The target is a tRNA-(ms2io6A)-hydroxylase, a tRNA-modifying enzyme from Pseudomonadota.

Target sequence: MLEEHLQSLTSIDIINLRCATPKAWLDRACDHLPELLSDHANCERKAAAMAMSLMKYFSHDVPVLNRLSKIAREELVHYEQVLGLMKKVNIAYKPVSASTYARDLWQQAYADPEGRLLDQLVICAIIEARSCERFSCLVPILPEPLSSYYHKLYQAEKRHAIVYLDLARSRVDESVIAARLNHFVQVEADAIQKVTPHFRFHSGIPS

The binder is a nanobody with this starting sequence: QVQLVESGGGLVQPGRSLRLSCAASGYISSLLNKAWYRQAPGKQRELVASIHRLGITYYADSVKGRFTISRDNGKNTVYLQMNSLKPEDTAVYYCNVGREEYWGQGTQVTVSS

Here is the predicted structure of the unmutated complex.
Amino acid sequence: MLEEHLQSLTSIDIINLRCATPKAWLDRACDHLPELLSDHANCERKAAAMAMSLMKYFSHDVPVLNRLSKIAREELVHYEQVLGLMKKVNIAYKPVSASTYARDLWQQAYADPEGRLLDQLVICAIIEARSCERFSCLVPILPEPLSSYYHKLYQAEKRHAIVYLDLARSRVDESVIAARLNHFVQVEADAIQKVTPHFRFHSGIPS
Amino acid sequence: QVQLVESGGGLVQPGRSLRLSCAASGYISSLLNKAWYRQAPGKQRELVASIHRLGITYYADSVKGRFTISRDNGKNTVYLQMNSLKPEDTAVYYCNVGREEYWGQGTQVTVSS
Repeated sequence: MLEEHLQSLTSIDIINLRCATPKAWLDRACDHLPELLSDHANCERKAAAMAMSLMKYFSHDVPVLNRLSKIAREELVHYEQVLGLMKKVNIAYKPVSASTYARDLWQQAYADPEGRLLDQLVICAIIEARSCERFSCLVPILPEPLSSYYHKLYQAEKRHAIVYLDLARSRVDESVIAARLNHFVQVEADAIQKVTPHFRFHSGIPS
Repeated sequence: QVQLVESGGGLVQPGRSLRLSCAASGYISSLLNKAWYRQAPGKQRELVASIHRLGITYYADSVKGRFTISRDNGKNTVYLQMNSLKPEDTAVYYCNVGREEYWGQGTQVTVSS
């Protein structure tokens, strides 16, 4: 069943999301394909920028710099692939504003440098986990070839979540990471369950 | 358990037509994408055609212009009209809903000269 499938995908191996994507969001998703795909492409580009911005905190750690560089390159490839698929299916790219989802998360980050870095890594991992959950929810309802493409993206985004958690583990104990994860998965669930005016890849319940 | 049941397969000569039908034995969400796949002996199963609830269709290059996927409003039934059949279209054809969620048992299509 679609509903049972969605419940089985509310968590990935490493992060337990506090809620599933609302059914109301899924009911409307294919009525807003230009906004969905355009915002998703923008999210991939922004994820690449975030991976690059994190490099400054690891300037003497060449293995970590290579991991972040690989994430950034993979995200840019995904960005281009989404744009290419949009052209293939004759859906025009639309310059759309971001949803409030990322802002809701970033506003809760600690202000001090070490706390902020930890929170950024945790937030990046959670955003990747939500993206995976939404890819899985969209696969059975998207038209081809979009369905097949999103089916493939799941594993790549799961790997990115793992990298961000690994980086957090290199700096602090598991108990500290668990506390921040527990905090941010609730902030994230609240953002997903919020009524929002514009349909976006990470938006809440449509108004 | 909901079951998908295919019909309309058979043996035909090249150049002829067949119409496959697929019906569900119970409720399936109208959000789910609908498709036909096929599997020839010794080959991997491949997507042949799909139809989205908004009318968006997709066809494999090997069948474009010859096959047409359609659905019946309100009956939860999907069809595959197969024209100008070729020997290379010989396969078991499977009805699919929701990509991985529902599969039919398959119906044999044989195109023999």

The site centres on target residues V139 to H151, where a short loop, L142 to E144, joins two helical segments. Beside it lies a helical patch bearing D27, C30, D31 and L33. The nanobody meets this surface with all three CDR loops and a little framework. Numbering runs sequentially along each chain and follows no antibody scheme.

The structures and binding effects described here, however plausible, are computed rather than measured. Each step is compared with the reference, the best design up to that point.

## Step 1: H52Y and L54E

Substituting H52Y and L54E in CDR2 makes predicted affinity fall sharply, and no reliable pose emerges. In the reference, H52 lies against the target's C30, L142 and P143 and hydrogen-bonds to the backbone of I141, while binder L54 rests on C30. Tyrosine may be too long for the first site, and glutamate brings negative charge near the target's D31. Either could be responsible.

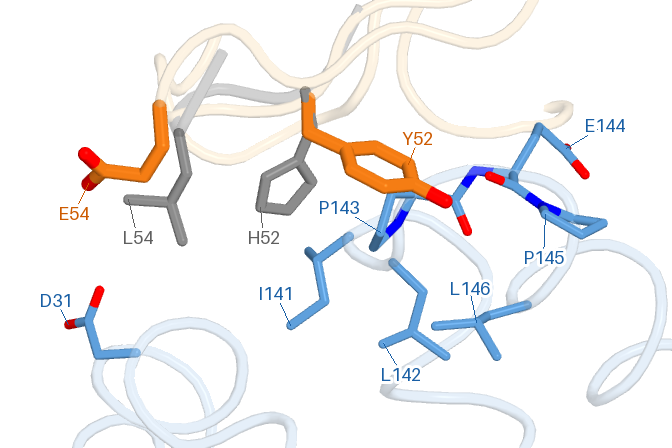
H52Y and L54E, overlaid on the reference pose near target D31 and I141 to L146, with old side chains gray, new ones orange and target residues blue. In every panel, a dashed line is a polar contact in that particular model; the text counts only contacts that most of the models share.

## Step 2: G98K and R99Y

With G98K and R99Y in CDR3, the design scores far below the reference. Binder R99 forms a salt bridge with the target's E144, hydrogen-bonds to S148 and lies against V139, S148 and H151. Tyrosine cannot supply that charge, and lysine adds bulk where glycine just grazes target P140. Without a dependable model of the complex, these effects cannot be separated.

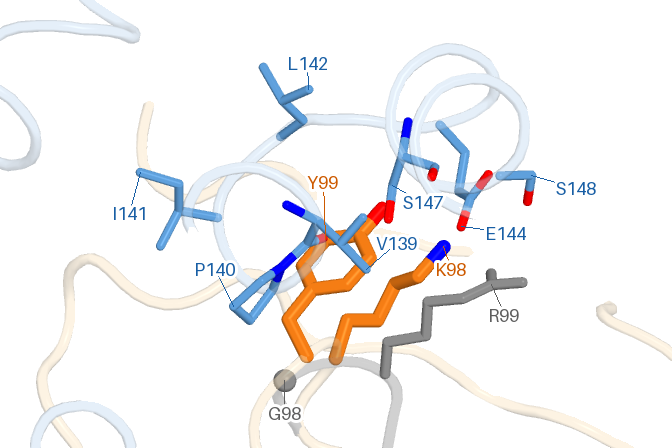
G98K and R99Y, overlaid on the reference pose near target V139, P140, E144 and S148.

## Step 3: L54R

L54R alone brings a large predicted loss, leaving the binding mode uncertain. Arginine might seem suited to the target's nearby D27 and D31, but the leucine it replaces touches C30. That spot apparently prefers a compact nonpolar group to a long, charged one.

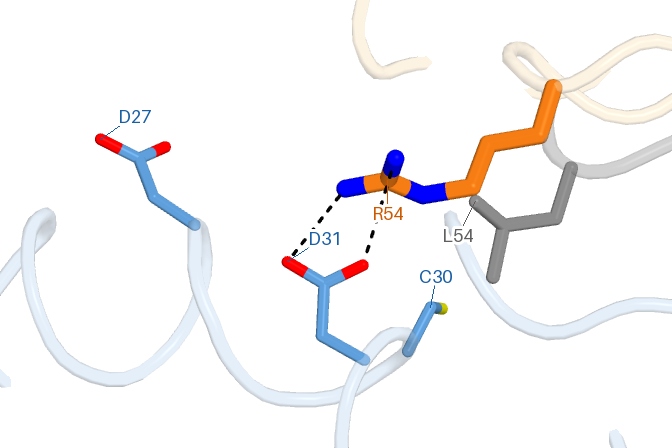
L54R beside target D27, C30 and D31.

## Step 4: S50P and E101D

S50P in CDR2, paired with E101D in CDR3, gives a much poorer predicted binder with no convincing pose. Binder S50 only brushes the target's E144, and binder E101 only brushes P140, so contacts explain little. Proline could distort the strand at position 50, but it is not tested alone.

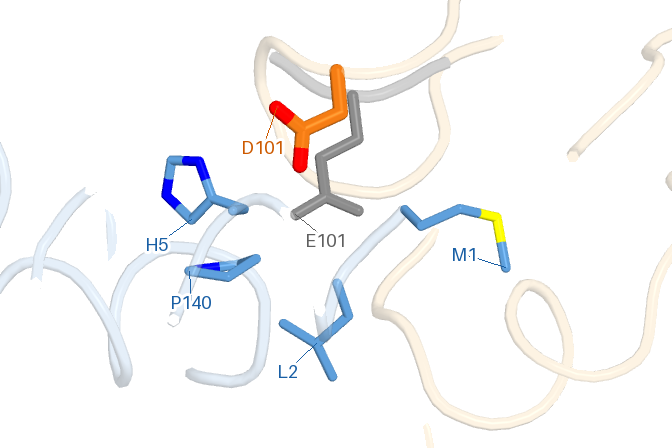
E101D, overlaid on the reference pose near target M1, L2, H5 and P140.

## Step 5: R53Y and L54Y

Predicted affinity falls steeply with R53Y and L54Y, and the nanobody cannot be placed reliably. Tyrosine at 53 gives up arginine's salt bridge to the target's D31. The ring at 54 may also fit less well than leucine against target C30.

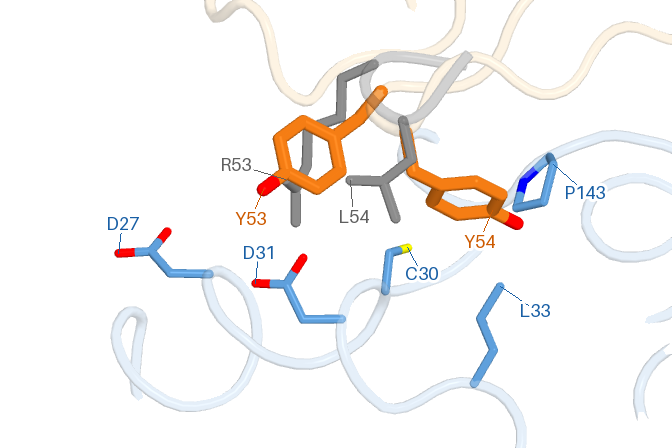
R53Y and L54Y, overlaid on the reference pose near target D27, C30, D31, L33 and P143.

## Step 6: L31F and L32M

The CDR1 substitutions L31F and L32M produce a large predicted loss. Binder L31 originally leans on the target's D27, and L32 on P140. Both replacements remain hydrophobic, so shape may be the problem, though no trustworthy pose is available to show it.

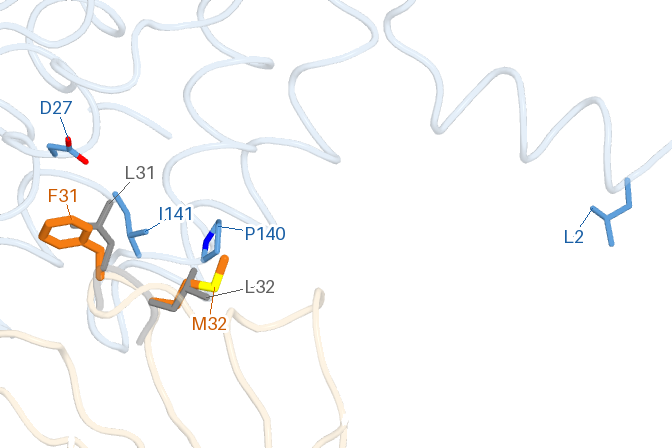
L31F and L32M near target L2, D27, P140 and I141.

## Step 7: L54Y and I56Y

Combining L54Y with I56Y yields a design that scores far below the reference and lacks a credible pose. The original side chains cover the target's C30 and P143, respectively. Tyrosine often stacks well on proline, but a pair of rings may crowd this part of CDR2.

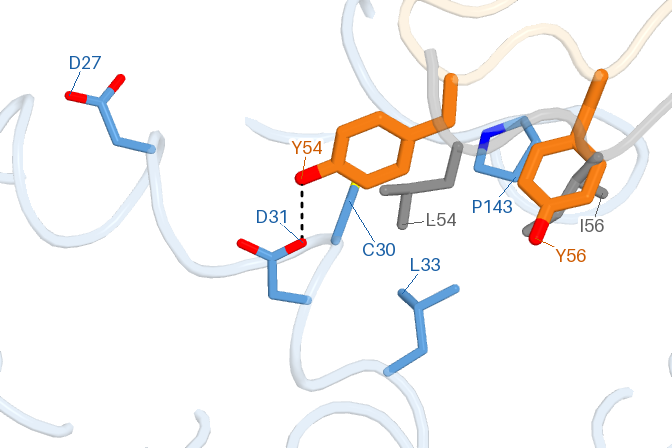
L54Y and I56Y near target D27, C30, D31, L33 and P143.

## Step 8: L54I

With L54I, predicted affinity rises. Isoleucine keeps the contact with the target's C30 and also reaches L33. Elsewhere, binder N33 trades its hydrogen bond to the backbone of target L142 for packing against that residue. Binder Y58 loses contact with target P145, and binder R99 stops packing against S148 while keeping its hydrogen bond.

Isoleucine is as large and nonpolar as leucine but branches closer to the backbone, which plausibly suits this hydrophobic patch. L54I is carried forward in the new reference.

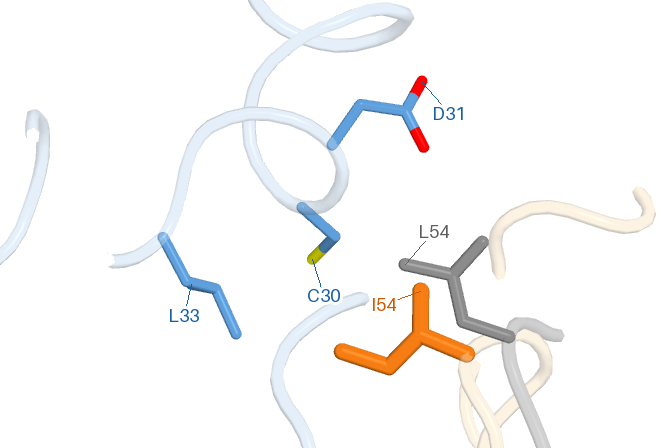
L54I beside target C30, D31 and L33.

## Step 9: R53G and Y102W

R53G, together with Y102W at the end of CDR3, makes a far poorer predicted binder whose placement is unresolved. Glycine removes the salt bridge to the target's D31, while tryptophan enlarges a side chain resting on target M1. Losing that bridge is a possible cause shared with step 5, but neither step isolates it.

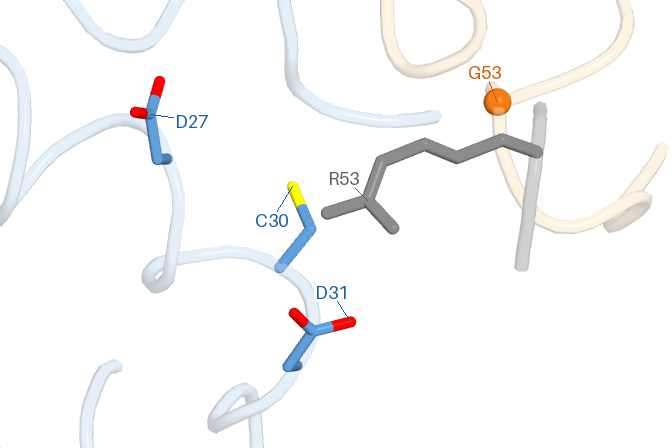
R53G, overlaid on the reference pose near target D27, C30 and D31.

## Step 10: G98P

G98P on its own causes a large predicted loss, with no reliable pose. Binder G98 has only a glancing contact with the target's P140. Its value may instead lie in leaving room, or in allowing a CDR3 backbone shape that proline forbids.

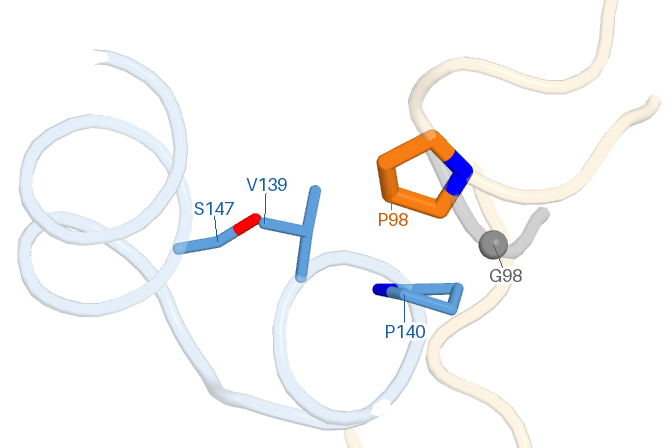
G98P near target V139, P140 and S147.

## Step 11: H52Y

Taken alone, H52Y scores far below the reference and again gives no dependable complex. Histidine nestles among the target's C30, L142 and P143 while hydrogen-bonding to the I141 backbone. Tyrosine's larger ring and more distant polar group probably cannot reproduce that fit. This substitution could therefore account for step 1, although L54E may also contribute there.

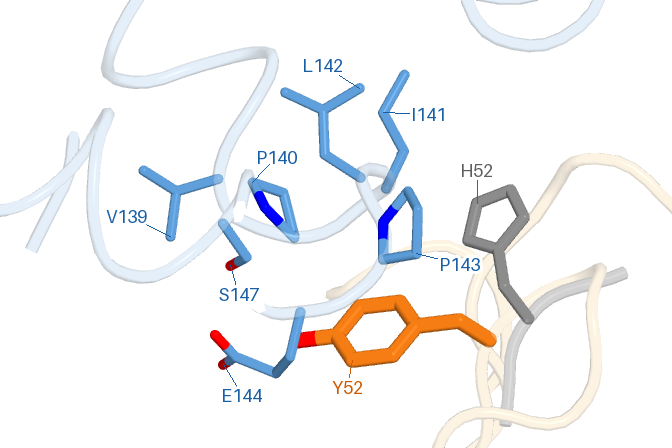
H52Y beside target V139 to E144 and S147.

## Step 12: I56M and E101K

I56M and E101K together deliver a predicted gain. Binder M56 retains isoleucine's contact with the target's P143 and extends to V89, as a longer, flexible nonpolar chain can. At binder position 101, glutamate lies against target M1 in the reference, whereas lysine lies against P140.

The charge reversal may also suit this acidic site, although no new salt bridge appears. Neither substitution can be credited separately, and both enter the new reference.

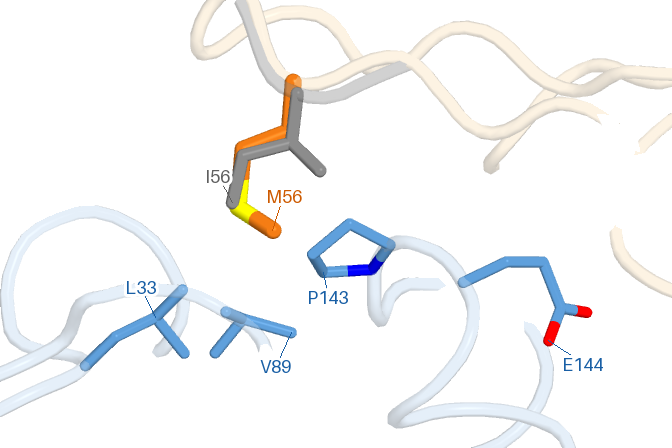
I56M near target L33, V89, P143 and E144.

## Step 13: N33S

Predicted affinity falls with N33S in CDR1. Serine preserves the backbone-to-backbone hydrogen bond with the target's P140 and adds another bond to that residue's backbone, while binder L31 gains contact with target I141. However, the shorter side chain no longer packs against target L142. That packing may be worth more than the new interactions, and the reference keeps asparagine.

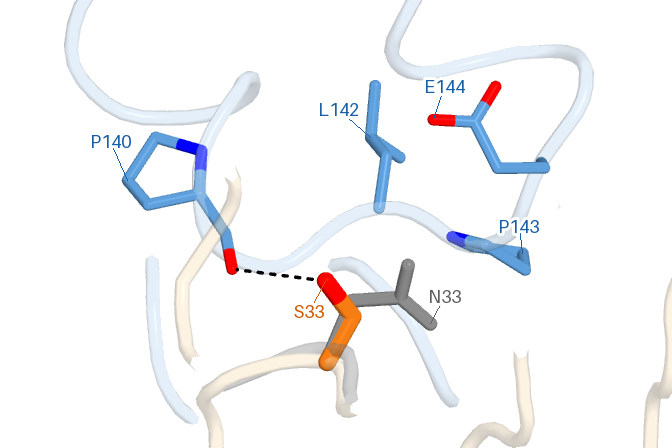
N33S beside target P140, L142, P143 and E144.

## Step 14: M56Q and R99H

The pair M56Q and R99H leads to a large predicted loss and an uncertain pose. Glutamine puts a polar amide where methionine meets the target's V89 and P143. Histidine, shorter than arginine and mostly neutral, is unlikely to maintain the salt bridge to target E144. Both changes could contribute.

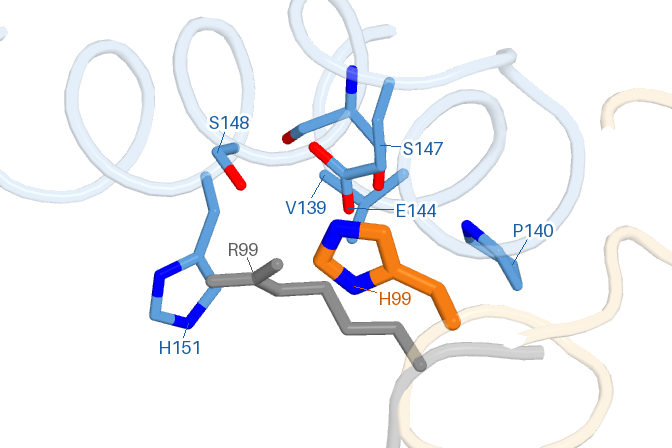
R99H, overlaid on the reference pose near target V139, P140, E144, S147, S148 and H151.

## Step 15: N33Y and R99S

With N33Y and R99S, the nanobody is a much poorer predicted binder and finds no convincing position. Tyrosine adds bulk where asparagine fits against the target's P140 and L142. Serine lacks the charge and reach with which arginine engages target E144, S148, V139 and H151. As in steps 2 and 14, a second substitution prevents assigning the loss to position 99.

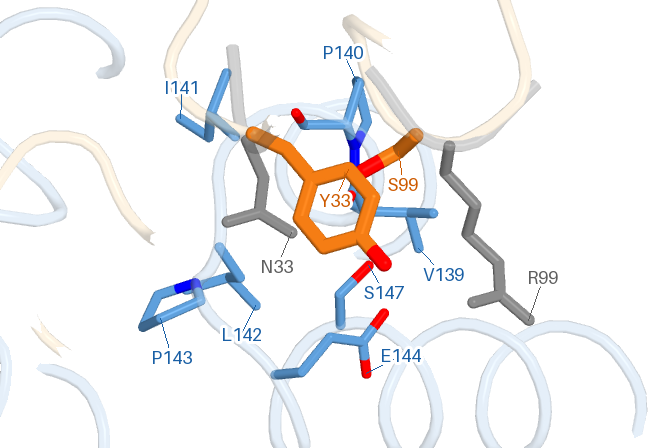
N33Y and R99S, overlaid on the reference pose near target V139 to E144 and S147.

## The final design

The best design, from step 12, carries L54I, I56M and E101K. It scores far above the starting nanobody in predicted binding, and its interface is modelled with moderate confidence.

Final sequence: QVQLVESGGGLVQPGRSLRLSCAASGYISSLLNKAWYRQAPGKQRELVASIHRIGMTYYADSVKGRFTISRDNGKNTVYLQMNSLKPEDTAVYYCNVGREKYWGQGTQVTVSS

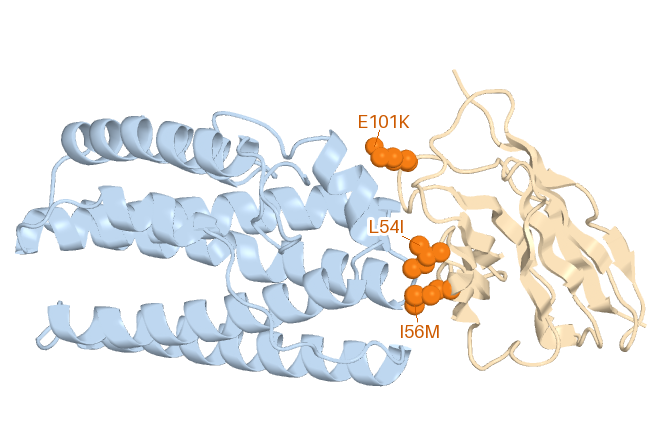
The final complex, with the target pale blue, the binder pale orange and side chains that differ from the start as orange spheres.

## What this target wants

The predictions favor a close fit around the target's P140 to P143 segment. Binder H52 supplies packing and a hydrogen bond to the target backbone, and asparagine is preferred to serine at binder position 33. Position 54 favors compact, nonpolar isoleucine against target C30, although its contact with target L33 is absent from the final model. Methionine at 56, spanning target V89 and P143, and lysine at 101, against P140, are favored as a pair.

On either flank, binder R53 pairs with target D31 and binder R99 with target E144. Keeping both arginines is the prudent reading, although neither is replaced alone.

The predictions argue most directly against tyrosine at binder position 52, arginine at 54 and proline at 98. Every design that introduces an aromatic ring also fares much worse, though usually with another change alongside. Overall, they favor preserving the salt bridges and hydrogen-bonding core while making modest changes to the nonpolar packing around them.